Engineer: What does the starting design look like, and how does it sit? It is a nanobody against the glutaredoxin-like protein YDR286C homolog from Dictyostelium discoideum.

Target: MLTKILNNFKSINIRFFTRPGCSLCQSAKEIIYPAVEEDFPTNRFTIEEIDIDKENNKQYFDKFKNDVPVGMIDQKIIFKHRIDEDKLYYDLETILRQQIKKEKEEKE

Starting binder: QLQLVESGGGLVQAGGSMRLSCAASRNIKFYVLGWHRQAPGKQRELVAKIGGKSIEYADSVKGRFTISRDNTKNTVYLQMNSLKVEDTAVYYCAAMDLTTNDEYWGQGTQVTVSS

Backbone model:
């Protein structure tokens, strides 16, 4: 129990903004999900899909209606429209290494 | 416990080439692997690192050095071309486990470039 808590303390959440009927959004899904699930250790990243057309997501509709798909970690956009797979991997790896460094410093 | 063992170092004339190898004792799929070096009287510095797909080089070695990995052999390589006297250093293989936050280091191999 405690070992799992220490090893999986904090996943890095990717907010993935989409809308229904968006073919670029479907293409981006086919890239982002394998990247997260296959190229990195389990549970280091999570994907939160946000449908910008839903009523309670109006703030995201106003911001991203012409830009979907959009991927964001915290306040940083990591992709818009199309995903460059190599750039995505580099950015995710860099973010993860920074998170790992923070985790080690906090345990000290 | 990942163990890293470097090989391939030695003496080489300036302008020459050398290939370093680093054998890992376990699967390296979710590791960022790299080479660092330490010249006499200087701090250890990054030379090159390689994740699953990402590669980064120090500015001083770009275009001359190539890092690569073979996950089926659990081995990372550093091909060093157009060697200069200032490349003289002990070269260390390093690995960071993206699952556990652990870092591992080899014992180092001496590279000496003579003029």
């Amino acid at each position: 129990m405690l070992t799992k808590i220490l090893n999986n303390f904090k996943s890095i959440n990717i907010r993935f903004f989409t809308r229904p009927g968006c073919s670029l959004c479907q293409s981006a899904k086919e890239i982002i999900y394998p990247a997260v699930e296959e190229d990195f250790p389990t549970n280091r990243f999570t994907i939160e899909e946000i449908d910008i057309d839903k009523e309670n997501n109006k703030q995201y509709f106003d911001k991203f209606k012409n830009d979907v798909p959009v991927g964001m970690i915290d306040q940083k956009i990591i992709f818009k429209h199309r995903i460059d797979e190599d750039k995505l991997y580099y950015d995710l790896e860099t973010i993860l290494r920074q998170q790992i460094k923070k985790e080690k410093e906090e345990k000290e | 416990q990942l163990q890293l063992v470097e090989s391939g170092g030695g003496l080489v004339q300036a302008g020459g080439s050398m290939r370093l190898s680093c054998a890992a004792s376990r699967n390296i799929k979710f590791y960022v692997l790299g080479w660092h070096r330490q010249a006499p009287g200087k701090q250890r510095e990054l030379v090159a690192k390689i994740g699953g797909k990402s590669i980064e080089y120090a500015d001083s070695v770009k275009g001359r050095f190539t890092i690569s990995r073979d996950n089926t052999k659990n081995t990372v390589y550093l091909q060093m071309n157009s060697l200069k006297v200032e490349d003289t250093a002990v070269y260390y293989c390093a690995a960071m486990d993206l699952t556990t936050n652990d870092e591992y280091w080899g014992q180092g191999t001496q590279v000496t470039v003579s003029s």

Analyst: The structures and binding effects here are all computed, not measured. Numbering is sequential along each chain, not by an antibody scheme.

The binder's Phe30, in CDR1, rests on a target loop at Asp39, Phe40 and Pro41. In CDR2, Lys53 and Ser54 meet the target's helical Tyr89, and Ser54 also reaches its Tyr90 and Glu93. In CDR3, Met96, Leu98 and Asn101 together cover the target's Pro41, Leu96, Arg97 and Ile100. Each round changes the best binder so far, the parent.

Engineer: Would arginine in place of Phe30 make it bind any differently?

Analyst: Yes, more weakly, by prediction. Phenylalanine lies against the target's loop, while the arginine variant cannot be placed reliably. A charge may suit the target's nonpolar Phe40 and Pro41 poorly.

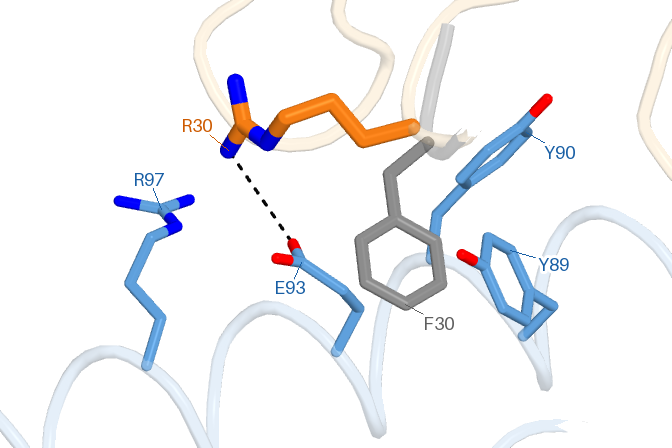
Arginine (orange) in place of Phe30 (gray), with the old binder overlaid on the new pose and target Tyr89, Tyr90, Glu93 and Arg97 in blue. Each close-up shows one of several predicted models, with close polar atoms joined by dashes; a bond that most other predictions lack is treated as absent in the text.

Engineer: Does asparagine in place of Phe30 give the target a stronger partner?

Analyst: No, a weaker one is predicted, with no dependable pose. A short polar amide probably cannot replace the ring's packing against the loop.

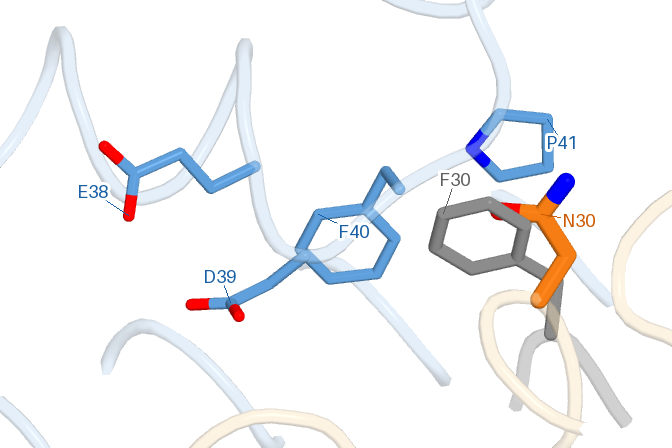
Asparagine in place of Phe30, with target Glu38, Asp39, Phe40 and Pro41.

Engineer: Is leucine in place of Phe30 worth pursuing?

Analyst: No, it is expected to bind worse, and its placement is uncertain too. Being nonpolar is apparently not enough at this loop, so shape or reach may matter.

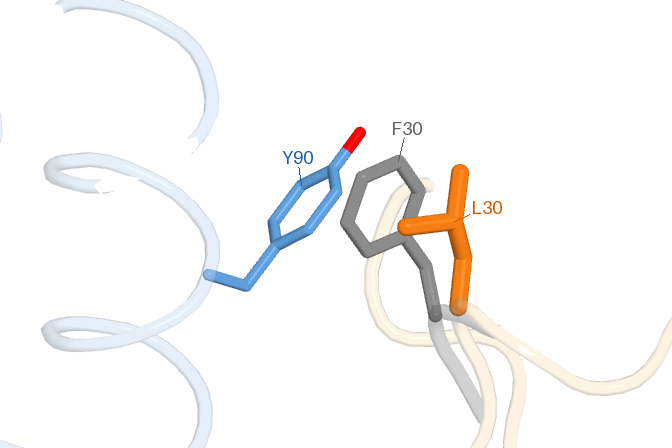
Leucine in place of Phe30, with the old binder overlaid on the new pose and target Tyr90.

Engineer: What is your verdict on valine in place of Lys53: help, hindrance or neither?

Analyst: A predicted hindrance. Lysine lies against the target's Tyr89, and the variant has no clear docking position. Short, branched valine may fit this part of CDR2 less well.

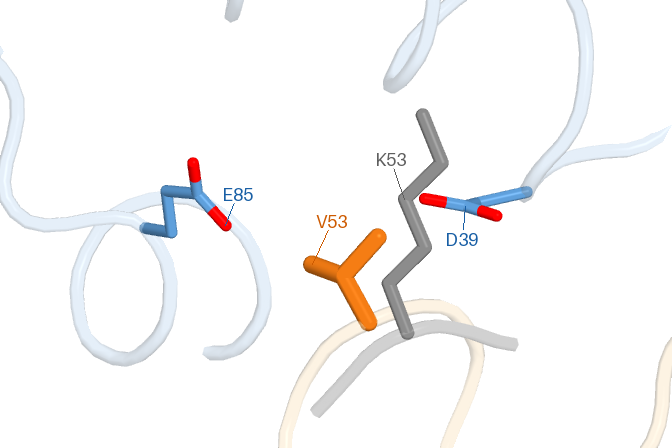
Valine in place of Lys53, with the old binder overlaid on the new pose and target Asp39 and Glu85.

Engineer: Does threonine in place of Ile55 make this a weaker binder?

Analyst: No, a slightly stronger one in the predictions, and it becomes the parent. This CDR2 isoleucine has no consistent target contact, whereas threonine makes a backbone hydrogen bond to the target's Asp86. Because the bond uses the backbone, the side chain may help indirectly, through how the loop sits. Elsewhere, binder Thr99 loses its backbone bond to target Arg44.

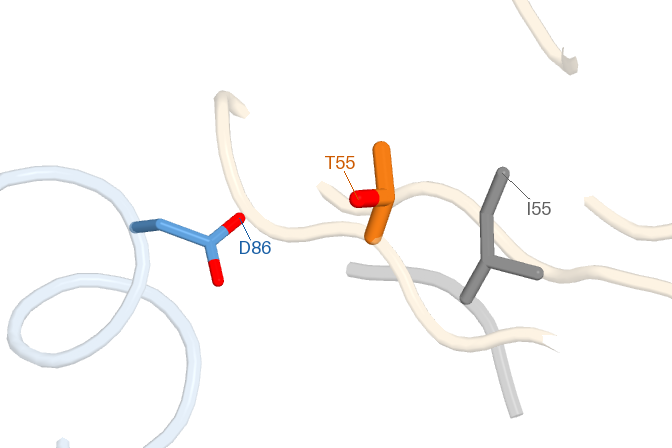
Threonine in place of Ile55, with target Asp86.

Engineer: Would leucine in place of Glu56 alter binding relative to that parent?

Analyst: Yes, predicted binding is far stronger, and the change is carried forward. Glutamate only grazes the target's Tyr90, while leucine packs against it, plausibly because an aromatic ring suits a nonpolar neighbour better than a charged one.

The binder's Lys49 also gains packing and a backbone hydrogen bond with that tyrosine, and its Val32 reaches target Tyr89. In exchange, binder Gly52 loses its backbone bond to target Glu93, and binder Lys53 loses a salt bridge to target Glu85 and its contact with Tyr89.

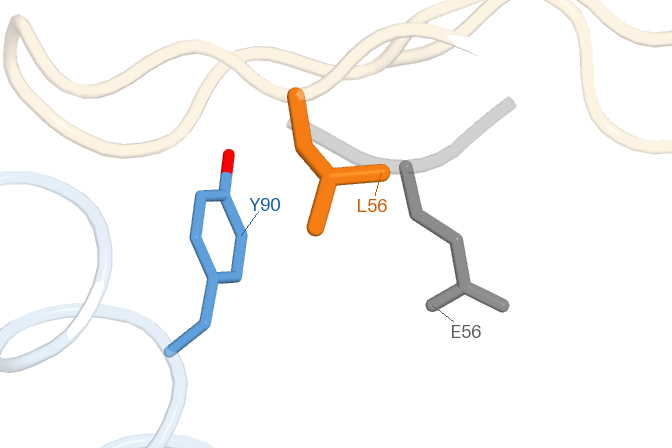
Leucine in place of Glu56, with target Tyr90.

Engineer: Does aspartate in place of Asn101 give the target a stronger partner?

Analyst: No, a weaker one, as modelled. Both CDR3 residues touch the target's Arg97 and Ile100, but aspartate trades a hydrogen bond to that arginine's backbone for a salt bridge. Binder Lys49 and Glu103 gain salt bridges to target Glu93 and Arg97 respectively, while binder Thr55 loses its bond to target Asp86. The lost hydrogen bonds may be worth more than the new charge pairs.

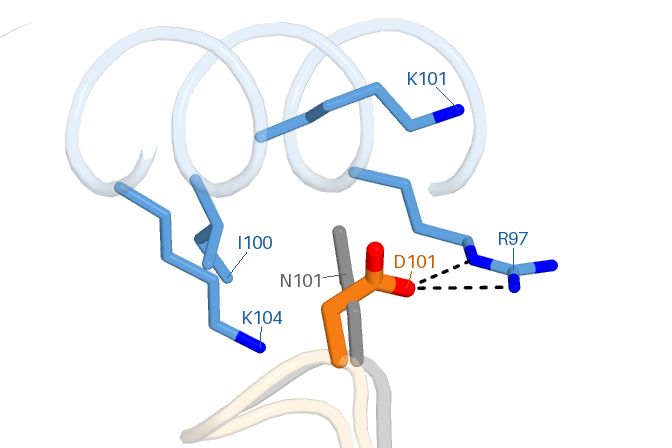
Aspartate in place of Asn101, with target Arg97, Ile100, Lys101 and Lys104.

Engineer: Is alanine in place of Gly52 worth pursuing?

Analyst: Not for binding, which is predicted to be about the same, so glycine stays. Alanine rests against the target's Asp39 and Tyr89, which glycine hardly reaches, and binder Lys53 regains target Glu85. However, binder Val32 and Lys49 let go of target Tyr89 and Tyr90, so gains and losses may cancel.

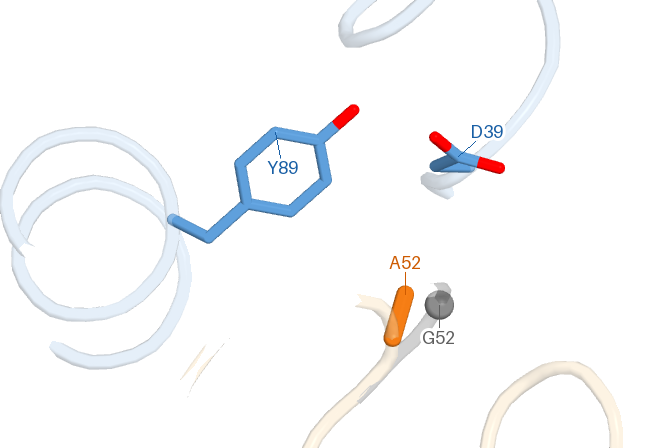
Alanine in place of Gly52, with target Asp39 and Tyr89.

Engineer: Is valine in place of Met96 a help, a hindrance or neither?

Analyst: A hindrance, by prediction. Methionine spans the target's helical Glu93 and Arg97, while valine keeps only Arg97, suggesting that length matters. Binder Val32 and Lys49 again lose their tyrosine contacts, although Gly52 and Lys53 recover their bonds to target Glu93 and Glu85.

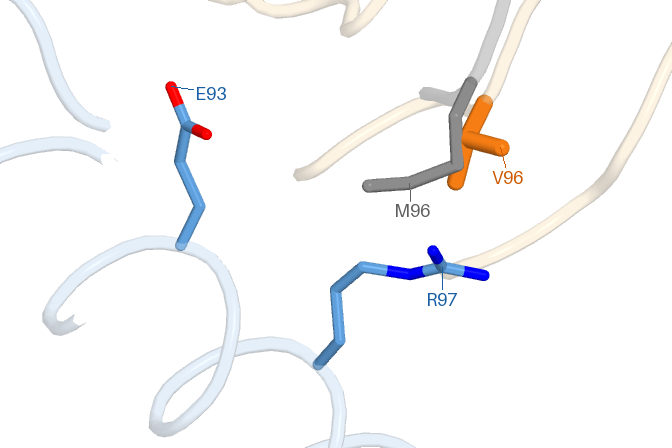
Valine in place of Met96, with target Glu93 and Arg97.

Engineer: Does tyrosine in place of Lys29 weaken the binder?

Analyst: Yes, computed binding is weaker. This CDR1 lysine only brushes the target's Glu38, whereas tyrosine hydrogen-bonds to its backbone. Binder Lys49 and Lys53 gain salt bridges, but Asp102 loses its bridge to target Lys104. The contacts give no clear explanation, though removing a positive charge near an acidic patch may contribute.

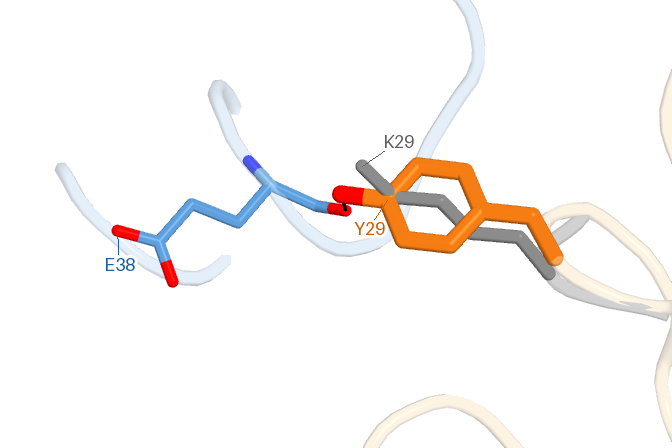
Tyrosine in place of Lys29, with target Glu38.

Engineer: Would tyrosine in place of Phe30 make any difference to binding?

Analyst: No, essentially none is predicted, and the parent stays. The ring keeps the target's Phe40 and Pro41, perhaps the contacts that count, while dropping Asp39. Elsewhere, binder Lys49 and Ser54 gain contacts with target Glu93 and Tyr90, while binder Thr55 and Met96 lose theirs with target Asp86 and Arg97.

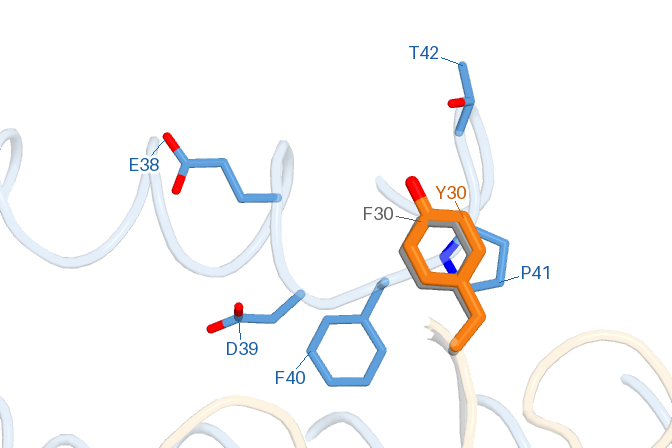
Tyrosine in place of Phe30, with target Glu38, Asp39, Phe40, Pro41 and Thr42.

Engineer: Does arginine in place of Lys29 give the target a stronger partner?

Analyst: No, an equivalent one, as modelled, so lysine stays. Both are long and positive, and both just skim the target's Glu38. Binder Val32 and Met96 lose contact with target Glu93 and Arg97 respectively, at no evident cost.

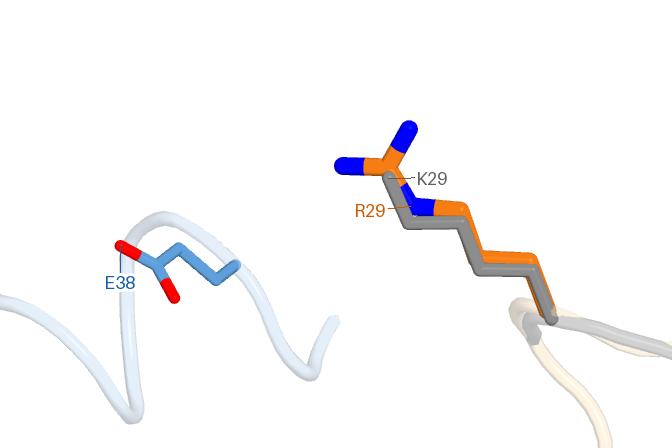
Arginine in place of Lys29, with target Glu38.

Engineer: Is glutamine in place of Asp102 worth pursuing?

Analyst: Not for binding, which is expected to be unchanged, so it is not kept. Neutral glutamine gives up the CDR3 salt bridge to the target's Lys104 and finds no lasting partner. The same Val32 and Met96 contacts slip as in the previous round. The bridge seems dispensable, perhaps because water competes for both charges.

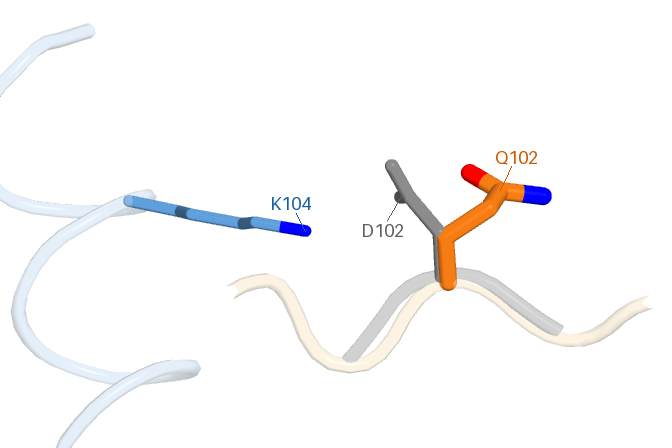
Glutamine in place of Asp102, with target Lys104.

Engineer: What is your verdict on methionine in place of Phe30?

Analyst: A slight help in the predictions, and it becomes the parent. Methionine keeps the target's Phe40 and Pro41 but leaves Asp39, and binder Val32 loses target Glu93. A flexible, unbranched chain may follow this nonpolar patch better than leucine does, although the leucine variant comes from an earlier parent.

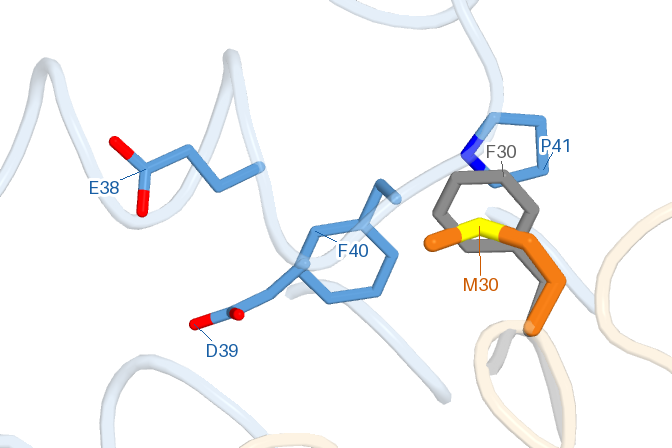
Methionine in place of Phe30, with target Glu38, Asp39, Phe40 and Pro41.

Engineer: Does valine in place of Lys29 make this a weaker binder?

Analyst: Yes, far weaker by prediction, with no trustworthy pose. Lysine's faint contact with the target's Glu38 does not explain so large a drop. Lost charge or an altered CDR1 shape might, which would also fit the arginine and tyrosine results.

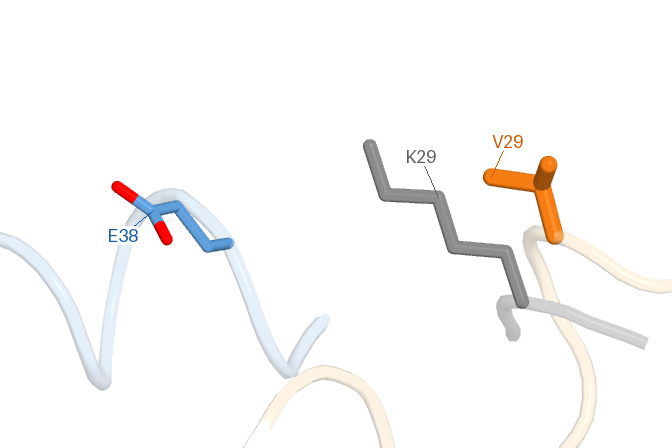
Valine in place of Lys29, with target Glu38.

Engineer: Which design ranks best overall?

Analyst: The one with methionine in place of Phe30, threonine in place of Ile55 and leucine in place of Glu56. It is predicted to bind far better than the start, with a confidently modelled interface.

Its sequence is: QLQLVESGGGLVQAGGSMRLSCAASRNIKMYVLGWHRQAPGKQRELVAKIGGKSTLYADSVKGRFTISRDNTKNTVYLQMNSLKVEDTAVYYCAAMDLTTNDEYWGQGTQVTVSS

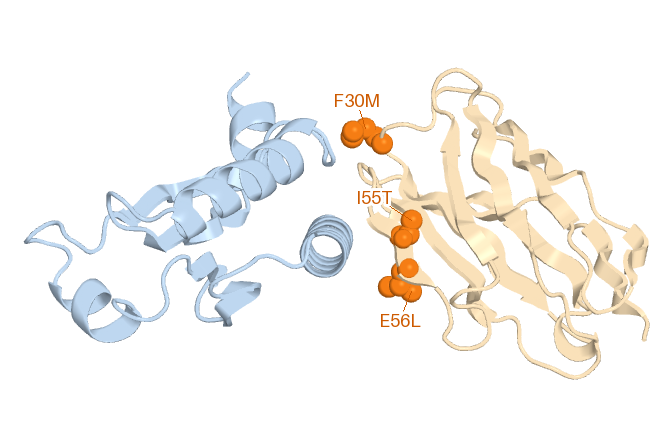
The whole final complex, with the target pale blue, the binder pale orange and side chains that differ from the start as orange spheres.

Engineer: So what does this target want from a binder?

Analyst: The predictions favor nonpolar packing at two sites. At the target's Tyr90, binder Leu56 gives the largest gain, with Thr55 adding a little beside target Asp86. At the target's Phe40 and Pro41, binder position 30 does best with methionine, closely followed by phenylalanine or tyrosine.

They also favor keeping the binder's long Met96 near target Glu93, its Asn101 bonded to the backbone of target Arg97, its Lys53, and a long positive side chain at 29. They argue against valine at 29, 53 or 96, tyrosine at 29, aspartate at 101 and, at least in the starting design, arginine, asparagine or leucine at 30. Extra salt bridges alone are a poor guide to predicted binding here.